# Mutating an antibody Fv against a tetratricopeptide repeat protein

The surface covered by this antibody was a largely hydrophobic patch of helices, with a proline-containing loop and several charged side chains around it. It belonged to a tetratricopeptide repeat protein from Gammaproteobacteria, possibly just one domain. All structures and outcomes here came from modelling, so they are plausible but untested.

Target: ATAQTPGLLARALDPQAQPLNEEEMARLALGLRTRLQNDAGNVEGWLMLGRTRMVLGNAGTATGAYANAYRLDPKNRDAALGYA

Starting Fv: VH: QVQLVQSGAEVKKPGASVKVSCKASGYNFARSTIHWVRQAPGQGLEWMGTIDLFFLTTNYAQKFQGRVSMTRDTSTSTVYMELSSLRYEDTAVYYCARATPSKKSLRLKEVYFYLEYWGQGTLVTVSS VL: QSVLTQPASVSGSPGQSITISCTGTSSNLGDSSLVSWYQQHPGKAPKLMIYENSKRPSGVSSRFSGSKSGNTASLTISGLQAEDEADYYCFSGAIFSPPVFGGGTKLTVL

Backbone model:
């Protein structure tokens, strides 16, 4: 699952590539979480995870990712808006 | 096909703010990452920050933290870069560019990108 | 903000080949990094010439080639022409790291 994460992320960020389906978004969320275990200070990573979980409809777990981003960078408007 | 068209040149006084627009066409605006890069006269390219429209994030170069704001208007397919508290050294051409992620990542957990499409640039002159 | 190291200027005669270097550290231009190169004529926006170390976009002449070994990327221009006179920048950007430009190289065709 985590070995596919760079490819899934690249597709998500490419407007000319096929969008990720729900299963692929779920794999991306898992891969981002796994990366963050070894890079917990990465504000951008927590924001991406929060958004990915929101797209999946997992608002409770998305709030947790945004809270981590906010804790690391309280001045970040994206973290503050996502946490709220 | 992909096109980034920027707003016109601006003349501002020190202490003012400027807001430069970058209108995108020819692709799905809501799934793109836009970078802002400036170039002072006779100088090199300087990265200012990025706004990502899929993940809804912004990330600013340390040098500009507190003075730069990047926003979007999805209804017009436009991103904005606003720079406040202008100084003479902010005189530059400001470019927007759309990132394209590399399909060839050589490192686990890393996604590289390149700046494939560029706006025409917006000259901002800060003068008394 | 870090800057990849490029020579300030290089020159060559029409028909010759020249190479522009771009050197970083293991942290900003490591073994797995991908480099792109941009050409900029005066008054114009930068134009992508090379991406992913060595690939050319459609419409870019095969006279332009790129390579990377260790912490150094190289842009080679063969068969120099007057229109190649421009500034050249290397760039490396990854999603989770601050992206970085080279300082730029002015190419003069003599």
């Amino acid at each position: 699952a985590t070995a596919q994460t760079p490819g899934l992320l690249a597709r998500a960020l490419d407007p000319q590539a096929q969008p990720l389906n729900e299963e692929e978004m779920a794999r991306l969320a898992l891969g981002l979480r796994t990366r963050l275990q070894n890079d917990a200070g990465n504000v951008e990573g927590w924001l991406m995870l929060g958004r990915t979980r929101m797209v999946l409809g997992n608002a409770g777990t998305a709030t947790g990712a945004y809270a981590n981003a906010y804790r690391l960078d309280p001045k970040n408007r994206d973290a503050a808006l996502g946490y709220a | 096909q992909v096109q980034l068209v920027q707003s016109g040149a601006e003349v501002k006084k020190p202490g003012a703010s400027v807001k430069v627009s970058c209108k995108a066409s020819g692709y799905n605006f809501a799934r793109s990452t836009i970078h802002w890069v400036r170039q002072a006269p006779g100088q090199g390219l300087e990265w200012m920050g990025t706004i990502d429209l899929f993940f809804l994030t912004t990330n600013y170069a340390q040098k500009f933290q507190g003075r730069v704001s990047m926003t979007r208007d999805t209804s017009t397919s436009t991103v904005y870069m606003e720079l406040s508290s202008l100084r003479y050294e902010d005189t530059a051409v400001y470019y927007c560019a759309r990132a394209t992620p590399s399909k060839k990542s050589l490192r686990l957990k890393e996604v590289y990108f390149y700046l494939e499409y560029w706006g025409q640039g917006t000259l901002v002159t800060v003068s008394s | 903000q870090s800057v990849l190291t490029q020579p300030a200027s290089v020159s060559g005669s029409p028909g010759q080949s020249i190479t522009i270097s771009c050197t970083g550290t293991s942290s900003n231009l490591g073994d797995s990094s991908l480099v792109s190169w941009y050409q900029q004529h005066p008054g114009k926006a930068p134009k992508l010439m090379i991406y992913e170390n060595s690939k050319r976009p459609s419409g870019v002449s095969s006279r332009f080639s790129g390579s990377k070994s260790g912490n150094t990327a190289s842009l080679t221009i063969s068969g120099l022409q007057a229109e190649d006179e421009a500034d050249y920048y290397c760039f490396s950007g990854a999603i989770f790291s601050p992206p970085v430009f080279g300082g730029g190289t002015k190419l003069t065709v003599l």

Antibody residues are marked HC (heavy chain) or LC (light chain) and numbered sequentially along each chain; unmarked residues are the target's. Each design was built on the running best and compared with it.

## HC P101V

HC P101V was predicted to weaken binding. This CDR-H3 proline had rested against A10, L13 and D14, and valine kept A10 and L13 but lost D14. Proline's ring may have both fitted the surface and stiffened the loop.

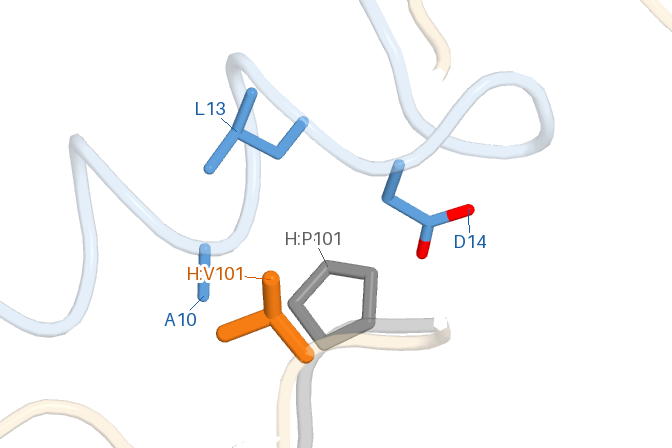
HC P101V beside A10, L13 and D14, with the old side chain gray, the new one orange and target residues blue. Throughout, dashed lines are the polar contacts of just the one model drawn; the text goes by what most predictions agree on, which may be fewer bonds.

## LC I95L and LC F96K

Together, LC I95L and LC F96K were predicted to weaken binding sharply, and the complex could not be modelled reliably. In CDR-L3, the isoleucine had covered L13 and M48, and the phenylalanine L9, R35, E44, G45 and M48. Putting a charge into that mostly greasy site was the likelier problem, though neither mutation was tested alone.

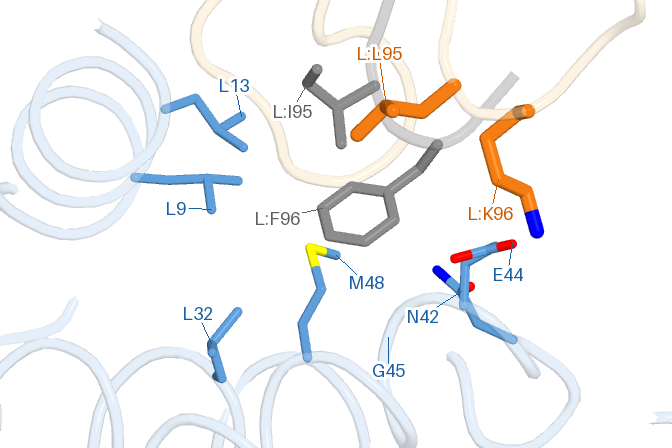
LC I95L and LC F96K with L9, L13, L32, N42, E44, G45 and M48.

## HC N28F and HC P101A

Weaker binding was predicted for HC N28F with HC P101A. The CDR-H1 asparagine had grazed P15, whereas phenylalanine lay against Q16. Alanine kept only A10 of the proline's partners, echoing the loss with valine, although the two mutations' effects could not be separated.

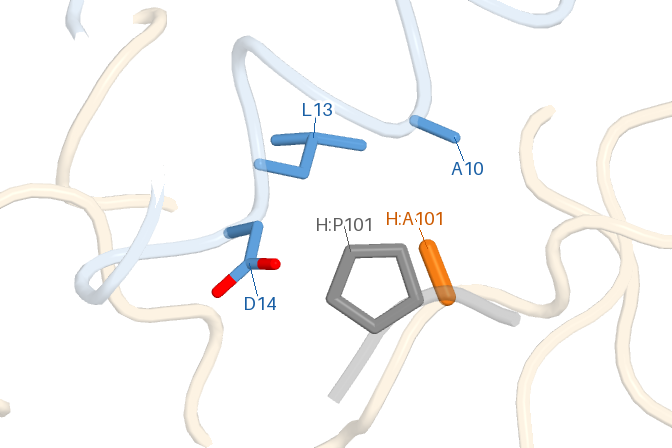
HC P101A with A10, L13 and D14.

## HC K109I

HC K109I left predicted binding essentially unchanged. The CDR-H3 lysine had made a backbone hydrogen bond to R35, while isoleucine leaned against L32 and R35. The trade was apparently even, and it was not kept.

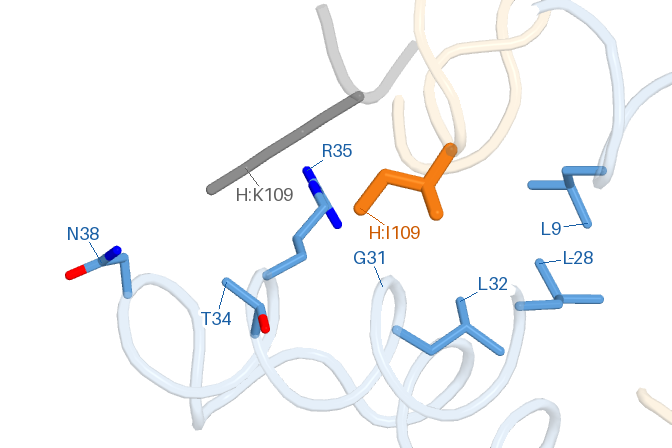
HC K109I with L9, L28, L32, R35 and nearby target residues.

## HC F54L and HC P101M

Pairing HC F54L with HC P101M was predicted to weaken binding greatly, leaving no trustworthy placement of the antibody. The CDR-H2 phenylalanine had contacted A12 and M25 and made a backbone hydrogen bond to R51. Losing its ring, the proline's fit against A10, L13 and D14, or both could have been responsible.

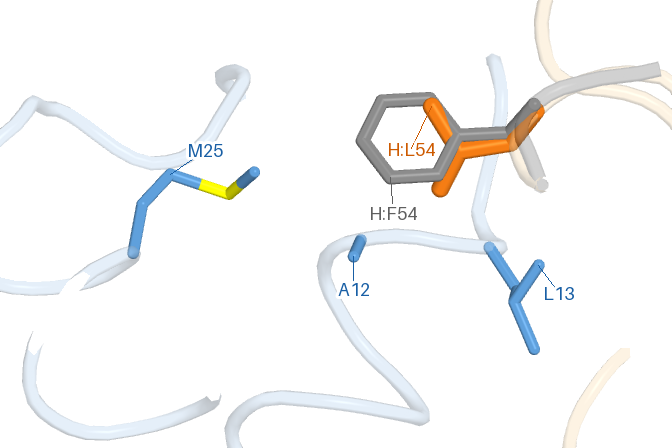
HC F54L with A12, L13 and M25.

## HC F55Y

HC F55Y was predicted to weaken binding severely. The CDR-H2 phenylalanine had nestled among L9, A12, L13, M48 and R51; with tyrosine, the model found no dependable binding mode. The pocket probably lacked room or a hydrogen-bond partner for the added hydroxyl.

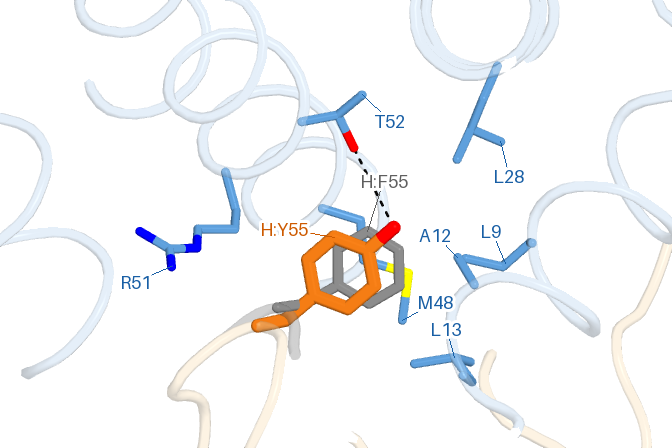
HC F55Y with L9, A12, L13, L28, M48, R51 and T52.

## HC L56D

With HC L56D, predicted binding weakened. Leucine in CDR-H2 had lain against R51, but aspartate only brushed R51 and D78. No salt bridge formed, so the mutation seemingly gave up useful packing while placing a negative charge near D78.

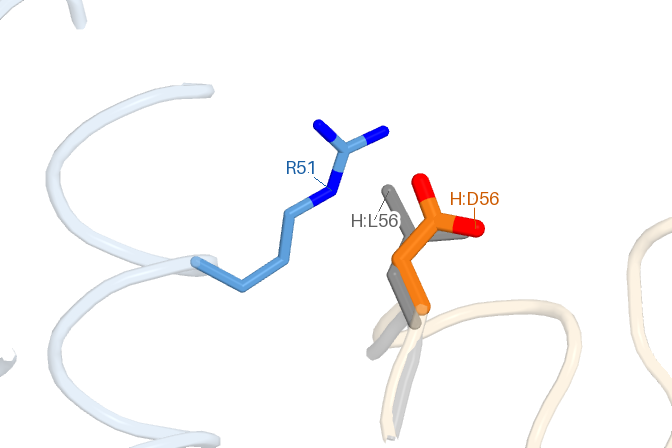
HC L56D beside R51.

## HC F55L and HC T57H

The model predicted that HC F55L plus HC T57H would weaken binding drastically, and it gave no reliable complex. Leucine may have underfilled the phenylalanine's pocket. Bulky histidine could also have disrupted the neighbouring site, where threonine had touched L47 and hydrogen-bonded to E44.

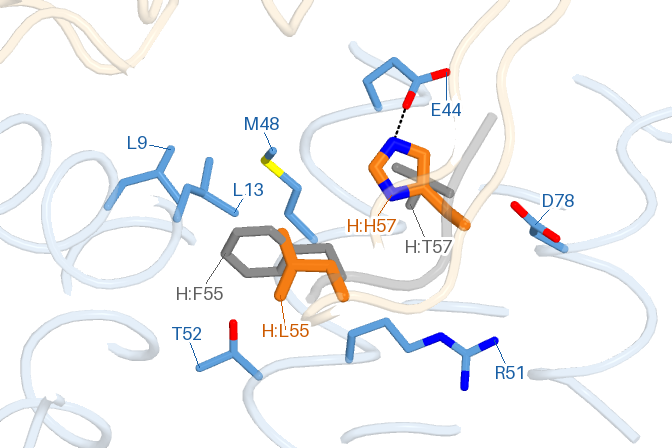
HC F55L and HC T57H with L9, L13, E44, M48, R51, T52 and D78.

## HC R31Y and HC F55L

HC R31Y with HC F55L was also predicted to weaken binding greatly, leaving the antibody's position uncertain. The CDR-H1 arginine had hydrogen-bonded to the backbone of R11, D14, P15 and A17, a network tyrosine could hardly reproduce. Its share of the loss was unclear, because the phenylalanine in the hydrophobic pocket went too.

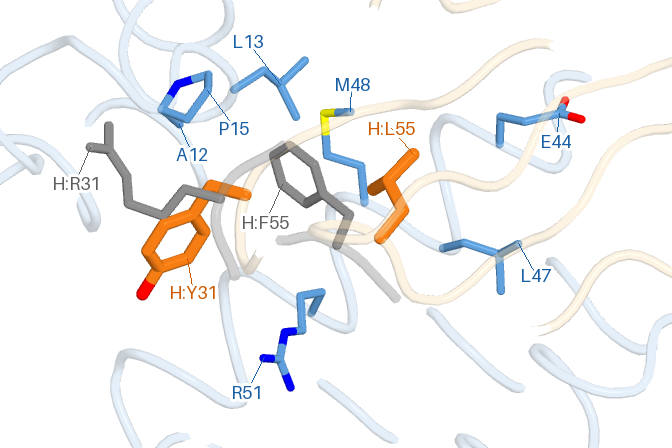
HC R31Y and HC F55L with A12, L13, P15, E44, L47, M48 and R51.

## HC F54Y

On its own, HC F54Y was predicted to weaken binding substantially. Tyrosine still met A12 but lost M25 and the backbone hydrogen bond to R51, while LC F96 lost contact with E44. The hydroxyl may have shifted the ring and its loop.

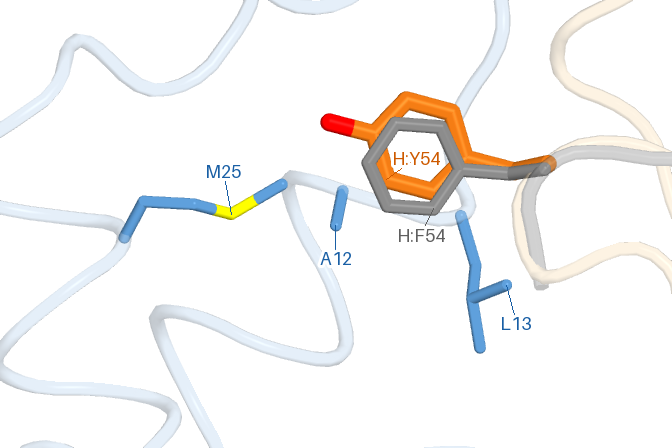
HC F54Y with A12, L13 and M25.

## HC A99L and LC N28D

HC A99L with LC N28D was predicted to strengthen binding, and this design became the running best. Neither original residue had touched the target consistently. Leucine in CDR-H3 now just reached L13, aspartate in CDR-L1 stayed out of contact, and HC K109 lost its backbone hydrogen bond to R35. These contacts did little to explain the gain.

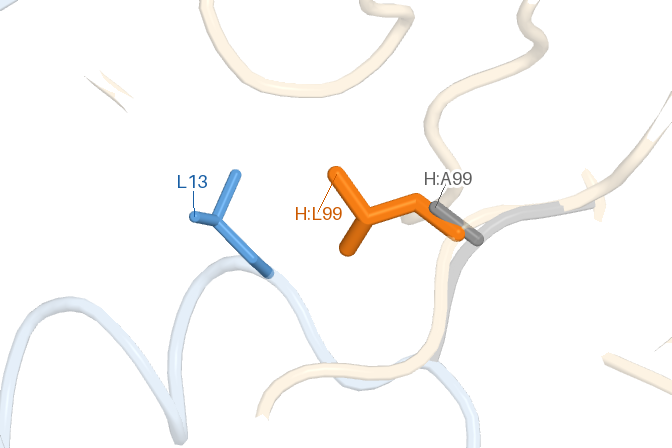
HC A99L beside L13.

## HC N28L and HC N59K

Predicted binding hardly moved with HC N28L and HC N59K, so neither was kept. Leucine settled against P15 and the CDR-H2 lysine formed a salt bridge with E44, where the asparagines had made only glancing contact. Possibly offsetting this, HC T57 and LC F96 lost their hold on E44, and HC S105 left P6.

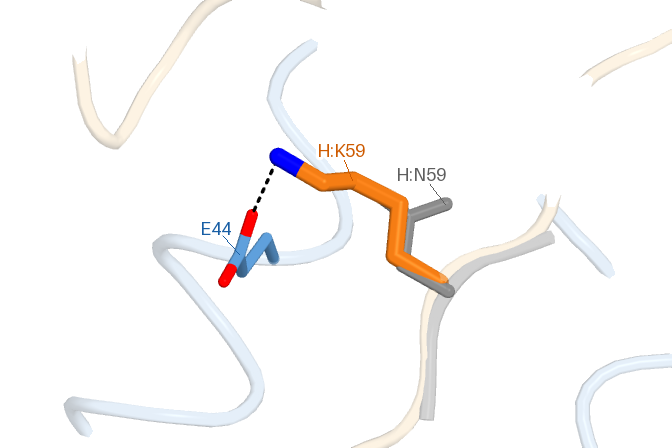
HC N59K beside E44.

## HC E110D

HC E110D was predicted to weaken binding. The CDR-H3 glutamate had formed a salt bridge with R35, which aspartate scarcely reached, presumably because it was a methylene shorter. HC K109 regained its backbone hydrogen bond to R35, apparently without making up the loss.

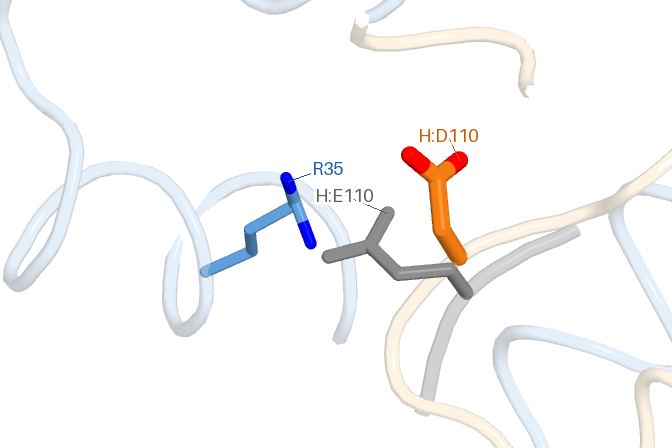
HC E110D beside R35.

## HC D52Y

HC D52Y was predicted to strengthen binding and became the running best. The CDR-H2 aspartate had only skimmed L13, whereas tyrosine lay against L13, E44 and M48 and hydrogen-bonded to E44. HC T57 switched its hydrogen bond from E44 to D78, and HC N59 closed in on E44. The ring probably filled unused hydrophobic space, with a polar partner available for its hydroxyl.

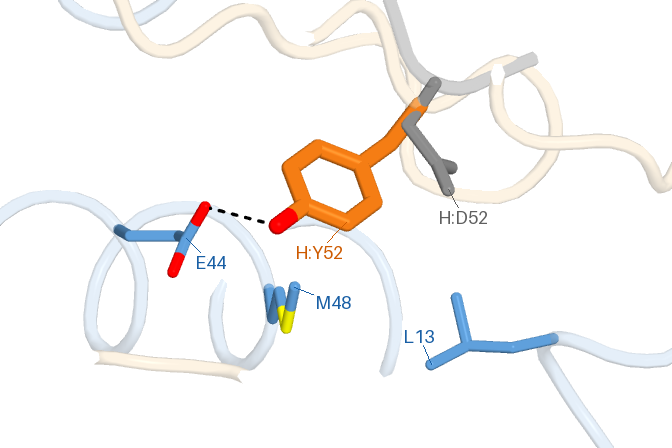
HC D52Y with L13, E44 and M48.

## HC V111F

For HC V111F, the prediction was weaker binding. Phenylalanine kept the CDR-H3 valine's contacts with P6, L9 and A10 and added L13. However, HC R98 lost its hydrogen bond to Q16 and LC F96 lost E44, suggesting that the larger ring nudged other contacts out of place.

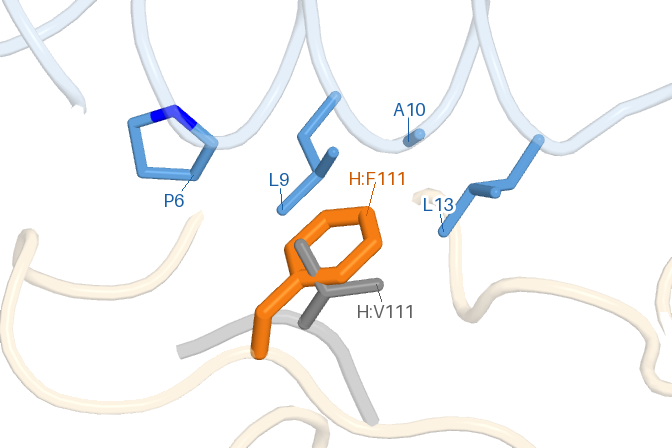
HC V111F with P6, L9, A10 and L13.

## HC K103S and LC A94V

HC K103S and LC A94V together were predicted to strengthen binding, giving a new running best. These CDR-H3 and CDR-L3 positions made no lasting target contact before or after, and LC I95 lost contact with L9 and M48. The contacts did not account for the gain, though an effect on loop shape was possible.

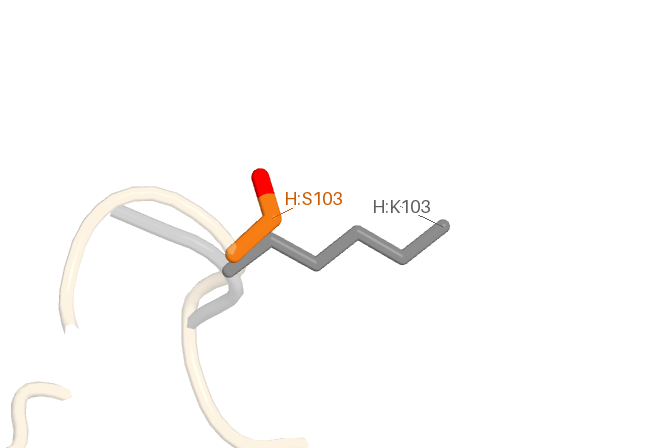
HC K103S, with no target residue close enough to be drawn.

## The resulting Fv

The best design overall carried HC D52Y, HC A99L, HC K103S, LC N28D and LC A94V. It was predicted to bind far more strongly than the starting Fv, with a confidently modelled interface.

Final Fv: VH: QVQLVQSGAEVKKPGASVKVSCKASGYNFARSTIHWVRQAPGQGLEWMGTIYLFFLTTNYAQKFQGRVSMTRDTSTSTVYMELSSLRYEDTAVYYCARLTPSSKSLRLKEVYFYLEYWGQGTLVTVSS VL: QSVLTQPASVSGSPGQSITISCTGTSSDLGDSSLVSWYQQHPGKAPKLMIYENSKRPSGVSSRFSGSKSGNTASLTISGLQAEDEADYYCFSGVIFSPPVFGGGTKLTVL

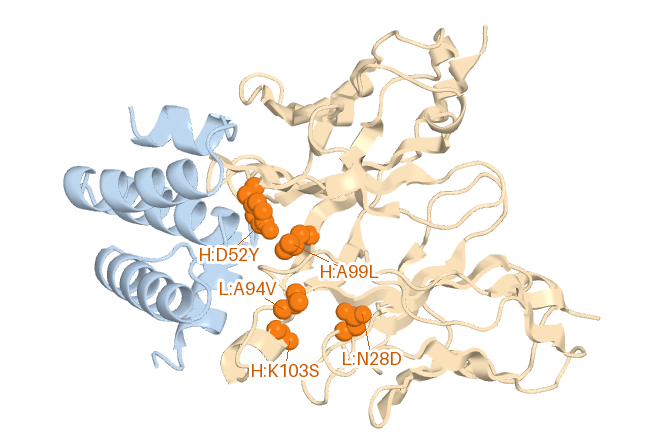
The whole final complex, with the target pale blue, the antibody pale orange and side chains that differ from the start as orange spheres.

## What this target wants from a binder

The predictions favored aromatic rings over the hydrophobic patch around L9, A12, L13, M25 and M48. That meant phenylalanine at HC 54 and HC 55, probably also at LC 96, and tyrosine at HC 52, where the hydroxyl could reach E44. Compact HC P101 and HC V111 suited the helix around A10, and hydrophobic HC L56 suited R51.

Around the rim, the favored design kept glutamate at HC 110 to reach R35, HC T57 and HC T58 to hydrogen-bond with D78, and HC R31 to grip the backbone around P15, although that arginine was never changed alone.

The predictions argued against tyrosine at HC 54 or HC 55, aspartate at HC 56 or HC 110, replacing HC P101, and a bulky ring at HC 111. They also gave little reason to chase a new contact that displaced existing ones.